Nanobody design against an archaeal translation initiation factor 5A

The target was translation initiation factor 5A from Candidatus Heimdallarchaeota: MSESDTKPVKASHCKPGTHIVYEGDVYLVKGIEKSKAGKHGHAKARIAVENIETGNKKSLVFPGDDKLKSPIINKSTAQVLSLGSDTIQLMDNESYETYDTLIPNYDEIGGKLASGDNVDIWMFMGKRIIKRKRGSE

The starting nanobody, numbered sequentially along its chain, was: QVQLQESGGGLVQAGGSLRLSCAASGSTISNYRVGWYRQAPGKQRELVAVIRDSLTKYADSVKGRFTISRDNAKNTVYLQMDSLRPEDTAVYYCNALLLPPNISSYWGQGTQVTVSS

Predicted starting complex, target first:
């Protein structure tokens, strides 16, 4: 399992495409609105986000100077070795490390998987997810 | 754009040996990670062995019996199969994978290996 590290990011600097950690989950920033908070408050950032695992959308509000955590996402590819009833066994294409993941939503990743197919893997915060089925042949 | 041609399959008695070849054309085989997969009737395809440069990996079921190797001069990858068992009966496929940043995966047509008891 790869690194679980994060790096700081100011809330006001969370532009679309930034990933942030909120309540233990990773969210993709979809948009940001900045405003002043009252006559004496600091600027606020309203950040539209989408959970990268579930797709759930939220609007989060932070002081603009808040330091949020952004996950370090390591990207790799893997080959499907076998499909079990509850899990998929994968092999990292470069290291040959084998591991299991839960069966993903095939519509979200681009189709059903079979042994020998290649997938994009995101590794962050001690977990791995299948992001996309790669084209082949 | 590599093309792969498997050969060397056939019928063999248990305990015997076969050597499979995966001849590549259209590209240099050493640029790829090359693997052998097999599919028995009614089963899903499974990894047998893979090689990239000097790094190899084998399925547990074939360790100590099968050896993957590469001959760059002949642009060919081999699978030496010794101490064959009936459960090794399958169609064996060669796969060439071009690793990141641009993954491309190519398959051969397969060669039948049948091990009689």
């Amino acid at each position: 399992m790869s690194e679980s590290d994060t790096k700081p990011v100011k809330a006001s600097h969370c532009k679309p495409g930034t990933h942030i950690v909120y309540e233990g989950d990773v969210y993709l920033v979809k948009g940001i609105e900045k405003s002043k908070a009252g006559k004496h408050g600091h600027a606020k950032a309203r950040i539209a986000v989408e959970n990268i695992e579930t797709g759930n959308k939220k609007s989060l509000v932070f002081p603009g100077d808040d330091k949020l955590k952004s996950p370090i996402i390591n990207k790799s590819t893997a080959q499907v070795l076998s499909l079990g009833s509850d899990t998929i066994q994968l092999m990292d294409n470069e290291s040959y490390e084998t591991y299991d993941t839960l069966i993903p939503n095939y519509d979200e990743i681009g189709g059903k998987l079979a042994s020998g197919d290649n997938v994009d893997i995101w590794m962050f915060m001690g977990k791995r997810i299948i992001k996309r089925k790669r084209g082949s042949e | 754009q590599v093309q792969l041609q498997e050969s060397g399959g056939g019928l063999v008695q248990a305990g015997g040996s076969l050597r499979l070849s995966c001849a590549a054309s259209g590209s240099t085989i050493s640029n790829y990670r090359v693997g052998w997969y097999r599919q028995a009737p009614g089963k899903q395809r499974e990894l047998v062995a893979v090689i990239r440069d000097s790094l190899t990996k084998y399925a547990d079921s074939v360790k100590g019996r099968f050896t993957i190797s590469r001959d760059n001069a002949k642009n060919t990858v081999y699978l030496q199969m010794d101490s064959l068992r009936p459960e090794d009966t399958a169609v064996y496929y060669c796969n060439a994978l071009l690793l990141p940043p641009n993954i491309s995966s190519y398959w051969g047509q397969g060669t039948q290996v049948t091990v009689s008891s």

Nothing was measured in the laboratory: every structure was computed, and every effect was judged from a prediction of the interface.

Trial 1. The replacement L55K, in CDR2, made predicted binding stronger. The binder's Leu55 had rested against the target's Tyr96. Lysine kept that contact and added a hydrogen bond to the backbone of the target's Glu94. Its long hydrocarbon stem and terminal amine probably suited a spot where an aromatic ring lay beside an exposed loop backbone. This design became the incumbent, the best so far and the basis for the next trial.

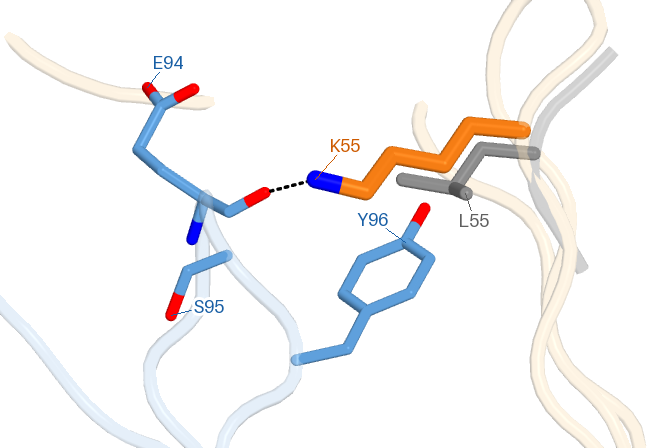
L55K beside target Glu94, Ser95 and Tyr96, with the old side chain in gray, the new one in orange and target residues in blue. The close-ups each come from a single predicted structure, whose polar contacts are dashed; the text goes by what most predictions agree on, which may be fewer bonds.

Trial 2. With I51L and K57V together in CDR2, the design scored far below the incumbent. The binder's Ile51 had only grazed the target's Tyr96, whereas Lys57 had lain against Met91 and Tyr96 and hydrogen-bonded to the Tyr96 backbone. The variant could not be placed reliably on the target. Valine lacks lysine's reach and its amine, a plausible cause, although the two effects were not separated. Both replacements were dropped.

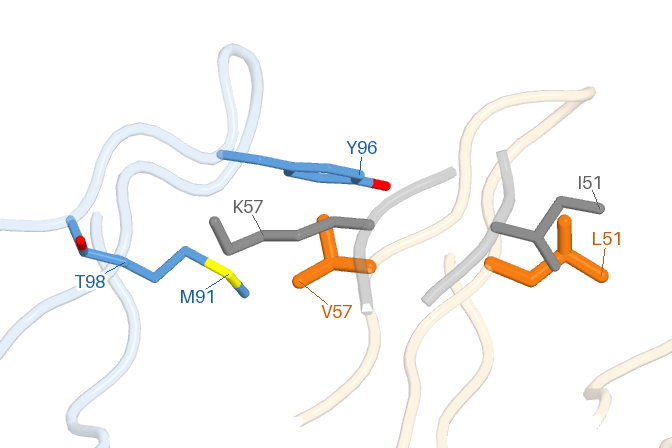
K57V and I51L near target Met91, Tyr96 and Thr98.

Trial 3. P101G, in CDR3, was predicted to be strongly deleterious. The binder's Pro101 had made only marginal contact with the target's Arg134, so lost contact hardly explained why the modelled complex became uncertain. Proline restricts the backbone while glycine frees it, and the ring may have helped hold the loop in shape. Pro101 stayed.

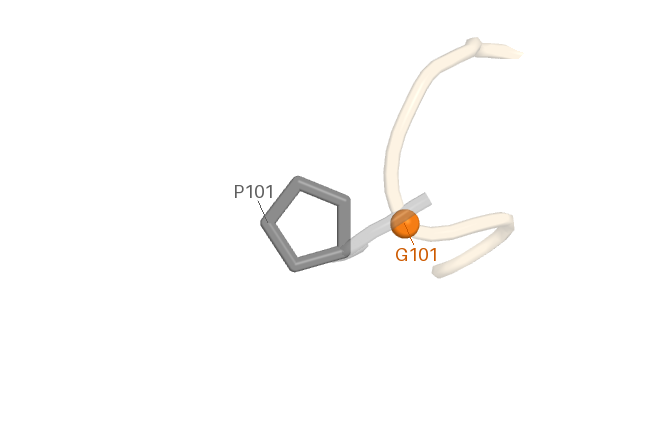
P101G, with no target residue close enough to be drawn.

Trial 4. The CDR3 pair L99H and I103L reduced predicted binding. The binder's Leu99 had leaned on the target's Asn93, and Ile103 on Thr77, Asn118 and Arg134. No dependable arrangement emerged for the variant. Histidine put a polar ring in place of an aliphatic group, while leucine only moved a branch point. That made L99H the likelier cause on chemical grounds, but neither was tested alone, and neither was kept.

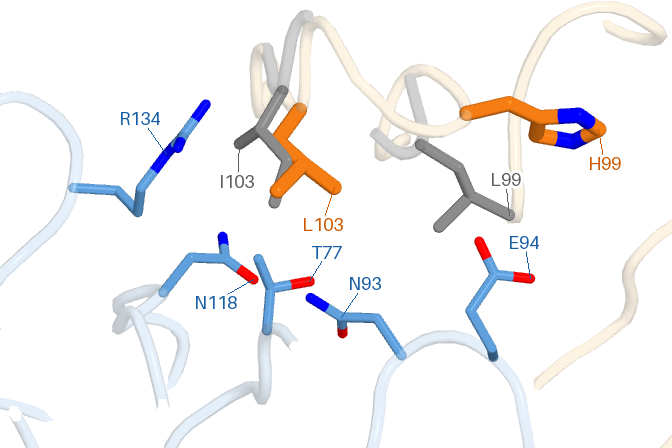
I103L and L99H among target Thr77, Asn93, Glu94, Asn118 and Arg134.

Trial 5. After S105D in CDR3, predicted binding was essentially unchanged. The binder's Ser105 had brushed the target's Asn118 and Ser136, and aspartate formed a hydrogen bond to Asn118. Elsewhere, the binder's Arg33 settled against Asn93 and Lys55 gained a backbone hydrogen bond to Tyr96, but Ile103 lost its contact with Asn118. These shifts may have offset one another, and the incumbent stood.

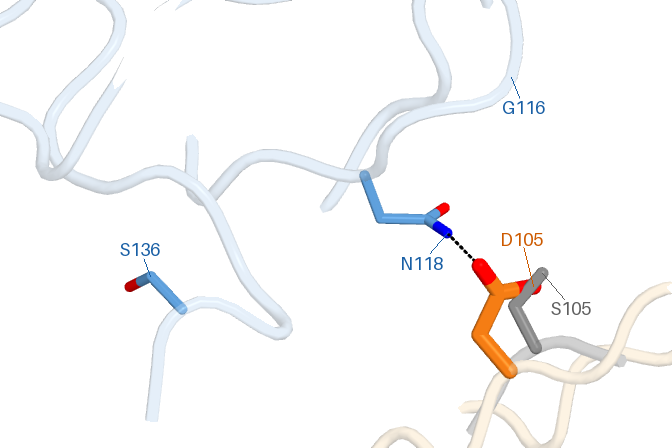
S105D near target Gly116, Asn118 and Ser136.

Trial 6. R33Y in CDR1 was combined with N95I in CDR3, and predicted binding was much weaker. The binder's Arg33 had hydrogen-bonded to the target's Gln79 and to both the side chain and backbone of Asn93, while lying against Tyr96. Asn95 had scarcely reached Gln79. The variant's position on the target was unresolved. A rigid aromatic ring may have fitted poorly where a flexible chain had been, though N95I could also have contributed. The pair was discarded.

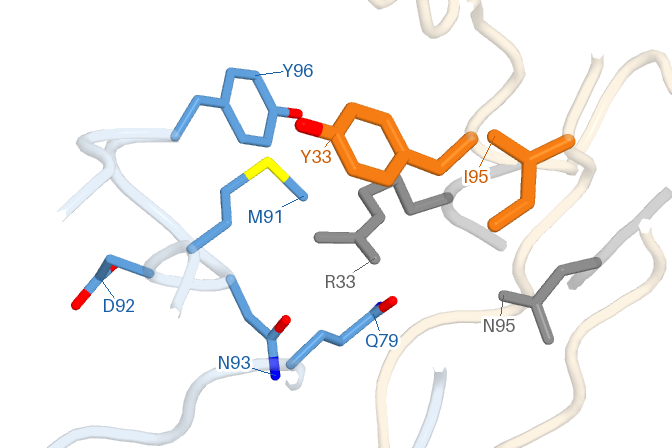
R33Y and N95I near target Gln79, Met91, Asn93 and Tyr96.

Trial 7. S104H and S105T, neighbours in CDR3, were together predicted to be neutral. The binder's Ser104 had skimmed the target's Glu137, and histidine found no lasting partner. Thr105, replacing a serine with only faint contacts, hydrogen-bonded to Asn118 and made a backbone-to-backbone hydrogen bond with Glu137. The binder's framework Tyr37 also met Gly116. As in trial 5, a new bond to Asn118 came with no net gain, and the incumbent remained.

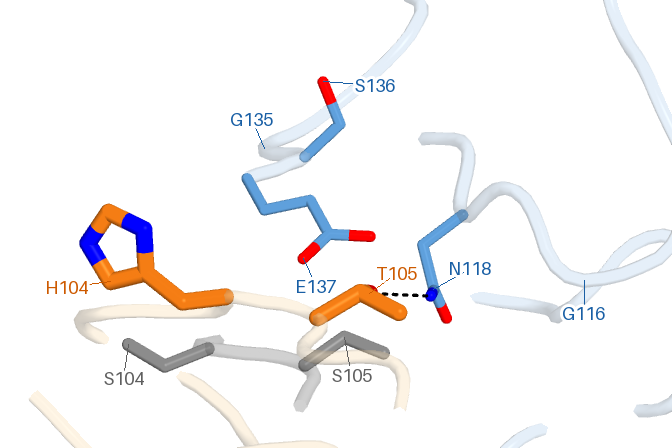
S105T and S104H near target Asn118, Ser136 and Glu137.

Trial 8. S104G alone, in CDR3, scored far below the incumbent. The slight contact between the binder's Ser104 and the target's Glu137 did not account for this, or for the failure to model a convincing complex. Since histidine had been tolerated here alongside S105T, the serine hydroxyl seemed dispensable. Glycine more likely made this part of the loop too flexible, and it was not adopted.

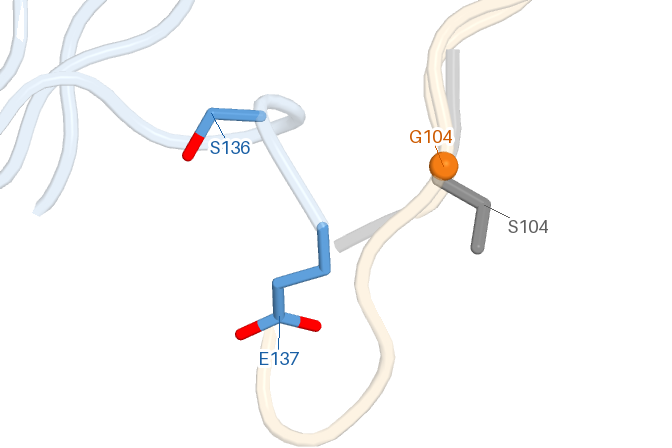
S104G near target Ser136 and Glu137.

Trial 9. When R33F in CDR1 was paired with I51V in CDR2, predicted binding was weaker. Phenylalanine could make none of the side-chain hydrogen bonds that the binder's Arg33 had made to the target's Gln79 and Asn93, and valine shortened a residue at the fringe of Tyr96. The binding mode became uncertain. This echoed trial 6, but again the aromatic ring had not been tested alone. The incumbent was retained.

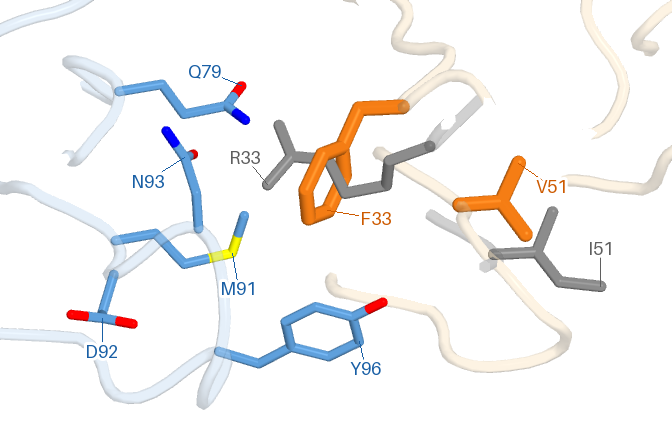
R33F and I51V near target Gln79, Met91, Asn93 and Tyr96.

Trial 10. The combination of V50F in CDR2 and S104T in CDR3 was predicted to be highly deleterious. The binder's Val50 had nestled against the target's Met91 and Tyr96, while Ser104 had been peripheral, near Glu137. No trustworthy complex was obtained. Phenylalanine may have overfilled a hydrophobic space suited to valine, although trial 8 had shown that position 104 could matter too. Neither replacement went forward.

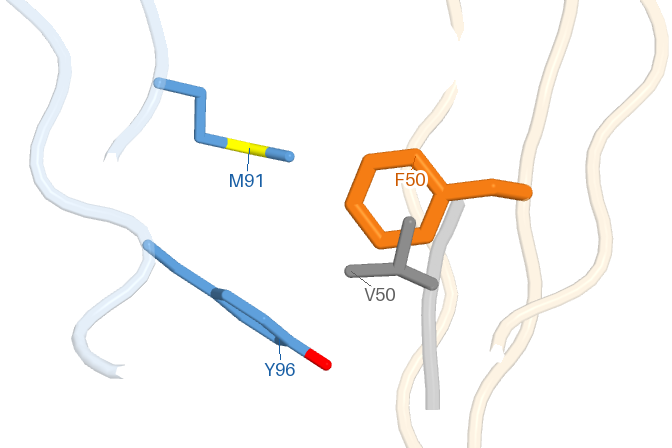
V50F beside target Met91 and Tyr96.

Trial 11. P100G and I103L, both in CDR3, improved predicted binding. The binder's Pro100 had rested on the target's Thr77, and glycine made no persistent contact. Leu103 kept isoleucine's partners, Thr77, Asn118 and Arg134. The contacts thus did not explain the gain; perhaps a freer backbone at 100 let the loop settle better. The credit belonged to the pair, which entered the incumbent. Leucine was evidently acceptable at 103 in this setting, adding to the suspicion of L99H in trial 4.

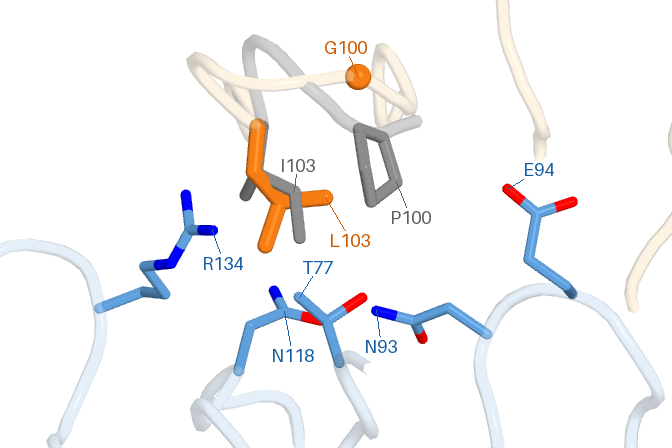
I103L and P100G near target Thr77, Asn93, Asn118 and Arg134.

Trial 12. With R33K as the only replacement, in CDR1, predicted binding was greatly reduced. The binder's Arg33 had both hydrogen-bonded to the target's Gln79 and Asn93 and pressed against Asn93 and Tyr96. The lysine variant had no well-defined placement, so positive charge alone did not suffice. A single amine may have been unable to satisfy the partners of arginine's broad guanidinium group, leaving a poorly compensated charge in the interface. Arginine stayed.

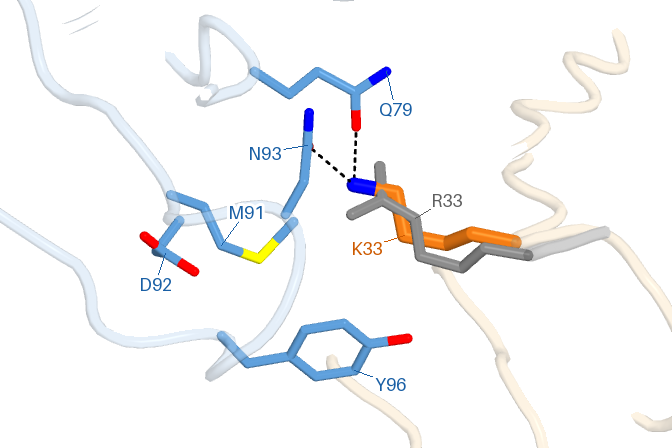
R33K among target Gln79, Met91, Asn93 and Tyr96.

Trial 13. R33K in CDR1, now accompanied by N102D in CDR3, scored far below the incumbent. The binder's Asn102 had lain just within reach of the target's Arg134, which an aspartate might in principle attract. The complex was again too uncertain to show such a pairing, or any substitute for Arg33's hydrogen bonds. Because R33K had been so costly alone, little could be learned about N102D. Both were set aside.

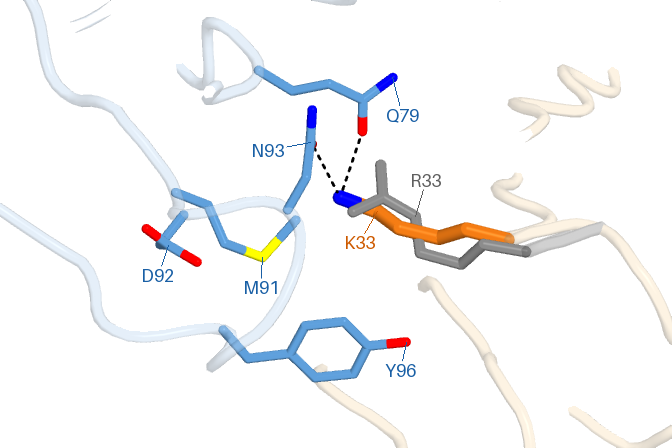
R33K near target Gln79, Asp92, Asn93 and Tyr96.

Trial 14. R33L in CDR1 and L97V in CDR3 were jointly predicted to be beneficial. The binder's Leu33 gave up arginine's hydrogen bonds but still fitted against the target's Asn93 and Tyr96. Val97 withdrew from Asn93 and only lightly met Gln79 and Asn118. Elsewhere in the binder, Lys55 gained a backbone hydrogen bond to Tyr96, Tyr37 shifted its nonpolar contact from Gln79 to Gly116, and Gln44 left Ser82. Arginine's bonds were therefore not indispensable. Leucine may have filled the site without burying a charge, perhaps helped by the smaller residue at 97. The pair joined the incumbent.

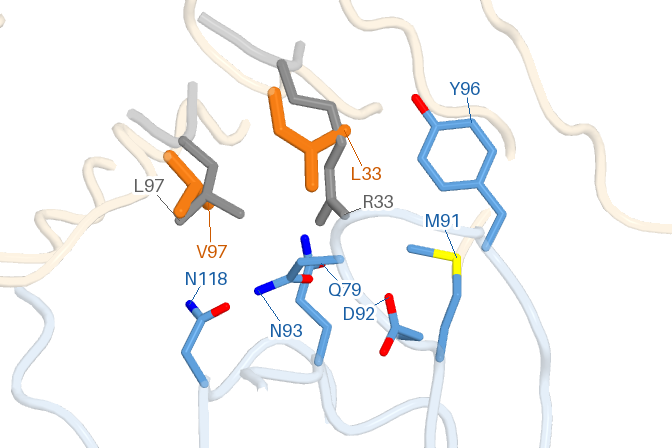
R33L and L97V near target Gln79, Asn93, Tyr96 and Asn118.

Trial 15. Predicted binding after L33F in CDR1 and S105M in CDR3 was much weaker. The binder's Phe33 still contacted the target's Asn93 and Tyr96, while Met105 traded serine's faint contact with Asn118 for equally faint ones with Gly116 and Asp117. The binder's Tyr37 reached Ser115 and the Gly100 backbone bonded to Arg134, but Gln44 lost its hydrogen bond to the Leu83 backbone, Leu47 left Met91, and Val50 left Tyr96. The added bulk at either position may have displaced the binder from its hydrophobic patch. Neither was kept.

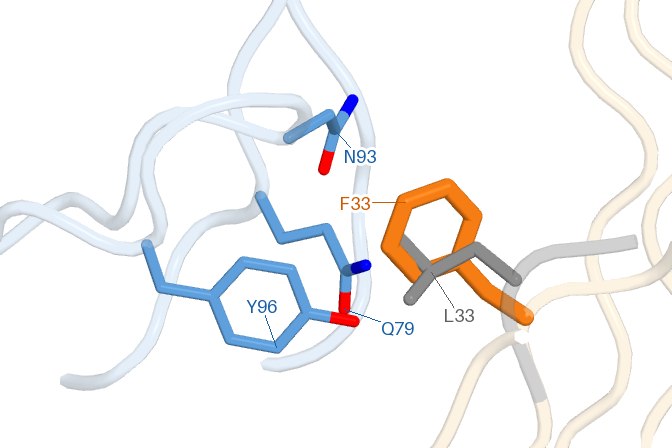
L33F beside target Gln79, Asn93 and Tyr96.

Trial 16. T56I, in CDR2, left predicted binding about the same. Threonine and isoleucine alike made only glancing contact with the target's Tyr96, although the binder's neighbouring Lys55 picked up a contact with Ser95. The extra hydrophobicity apparently had little target surface to cover, and the incumbent kept Thr56.

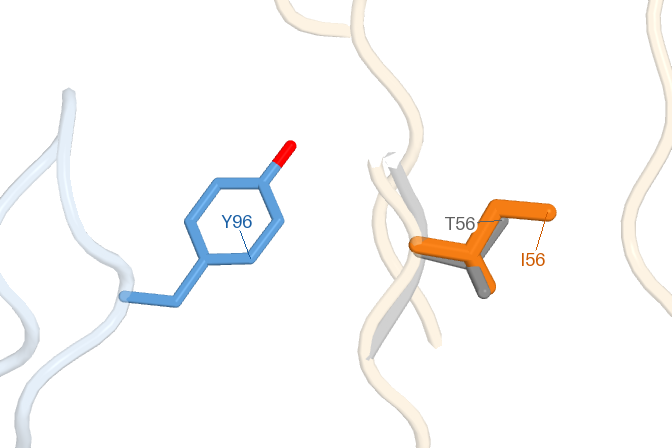
T56I near target Tyr96.

Trial 17. V97Q and P101R, both in CDR3, sharply reduced predicted binding. Unlike the marginally engaged valine, the binder's Gln97 hydrogen-bonded to the target's Asn118 and the Gly116 backbone. Arg101 kept proline's backbone hydrogen bond to Arg134, and Gly100 added another. However, the binder's Leu33 came away from Asn93 and Tyr96, and Leu47 from Met91. The new polar bonds seemingly could not repay that loss, and removing Pro101 may again have unsettled the loop. Both were rejected.

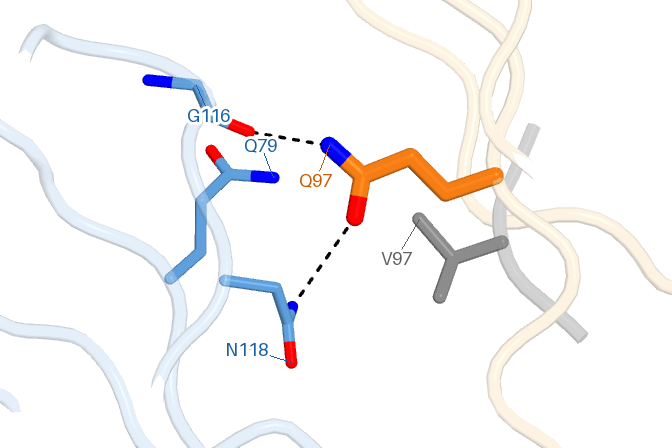
V97Q near target Gln79, Gly116 and Asn118.

The best design overall was the incumbent from trial 14, carrying R33L, L55K, L97V, P100G and I103L. Its interface was modelled with confidence, and its predicted binding was far stronger than that of the starting nanobody.

Its sequence was: QVQLQESGGGLVQAGGSLRLSCAASGSTISNYLVGWYRQAPGKQRELVAVIRDSKTKYADSVKGRFTISRDNAKNTVYLQMDSLRPEDTAVYYCNAVLLGPNLSSYWGQGTQVTVSS

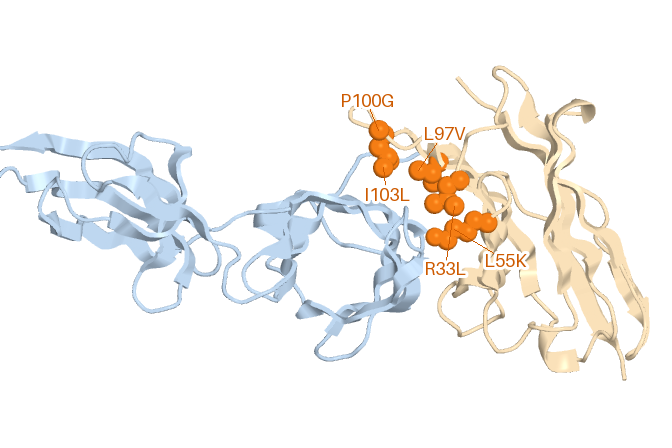
The whole final complex, with the target in pale blue, the binder in pale orange and the side chains that differ from the start as orange spheres.

The predictions favored close, moderately sized nonpolar contacts around the target's Leu81, Met91, Asn93 and Tyr96, supplied by the binder's Leu33, Leu47, Val50 and Leu99 and the long stem of Lys57. Beside these, they favored long, basic side chains: Lys55 covered Tyr96 and hydrogen-bonded to the backbone of Glu94 and Ser95, while Arg52 formed a salt bridge with Glu94. In CDR3, they favored an aliphatic residue at 103 against Thr77, Asn118 and Arg134, and proline at 101. Val97 was favored together with Leu33, and Gly100 together with Leu103. The binder's framework also carried contacts, never tested by replacement: Tyr37 with Gln79 and Gly116, Gln44 with Leu83, Arg45 with Ser115, and Trp107 with Gly116.

The clearest changes to avoid, each predicted to be deleterious alone, were lysine at 33 and glycine at 101 or 104. Aromatic rings at 33 or 50, valine at 57, histidine at 99 and glutamine at 97 were also disfavored, though only in combinations. Extra hydrogen bonds from 105 and extra hydrophobicity at 56 brought no predicted gain. Above all, the predictions favored keeping the fit around Met91, Asn93 and Tyr96 over adding polar bonds at its expense.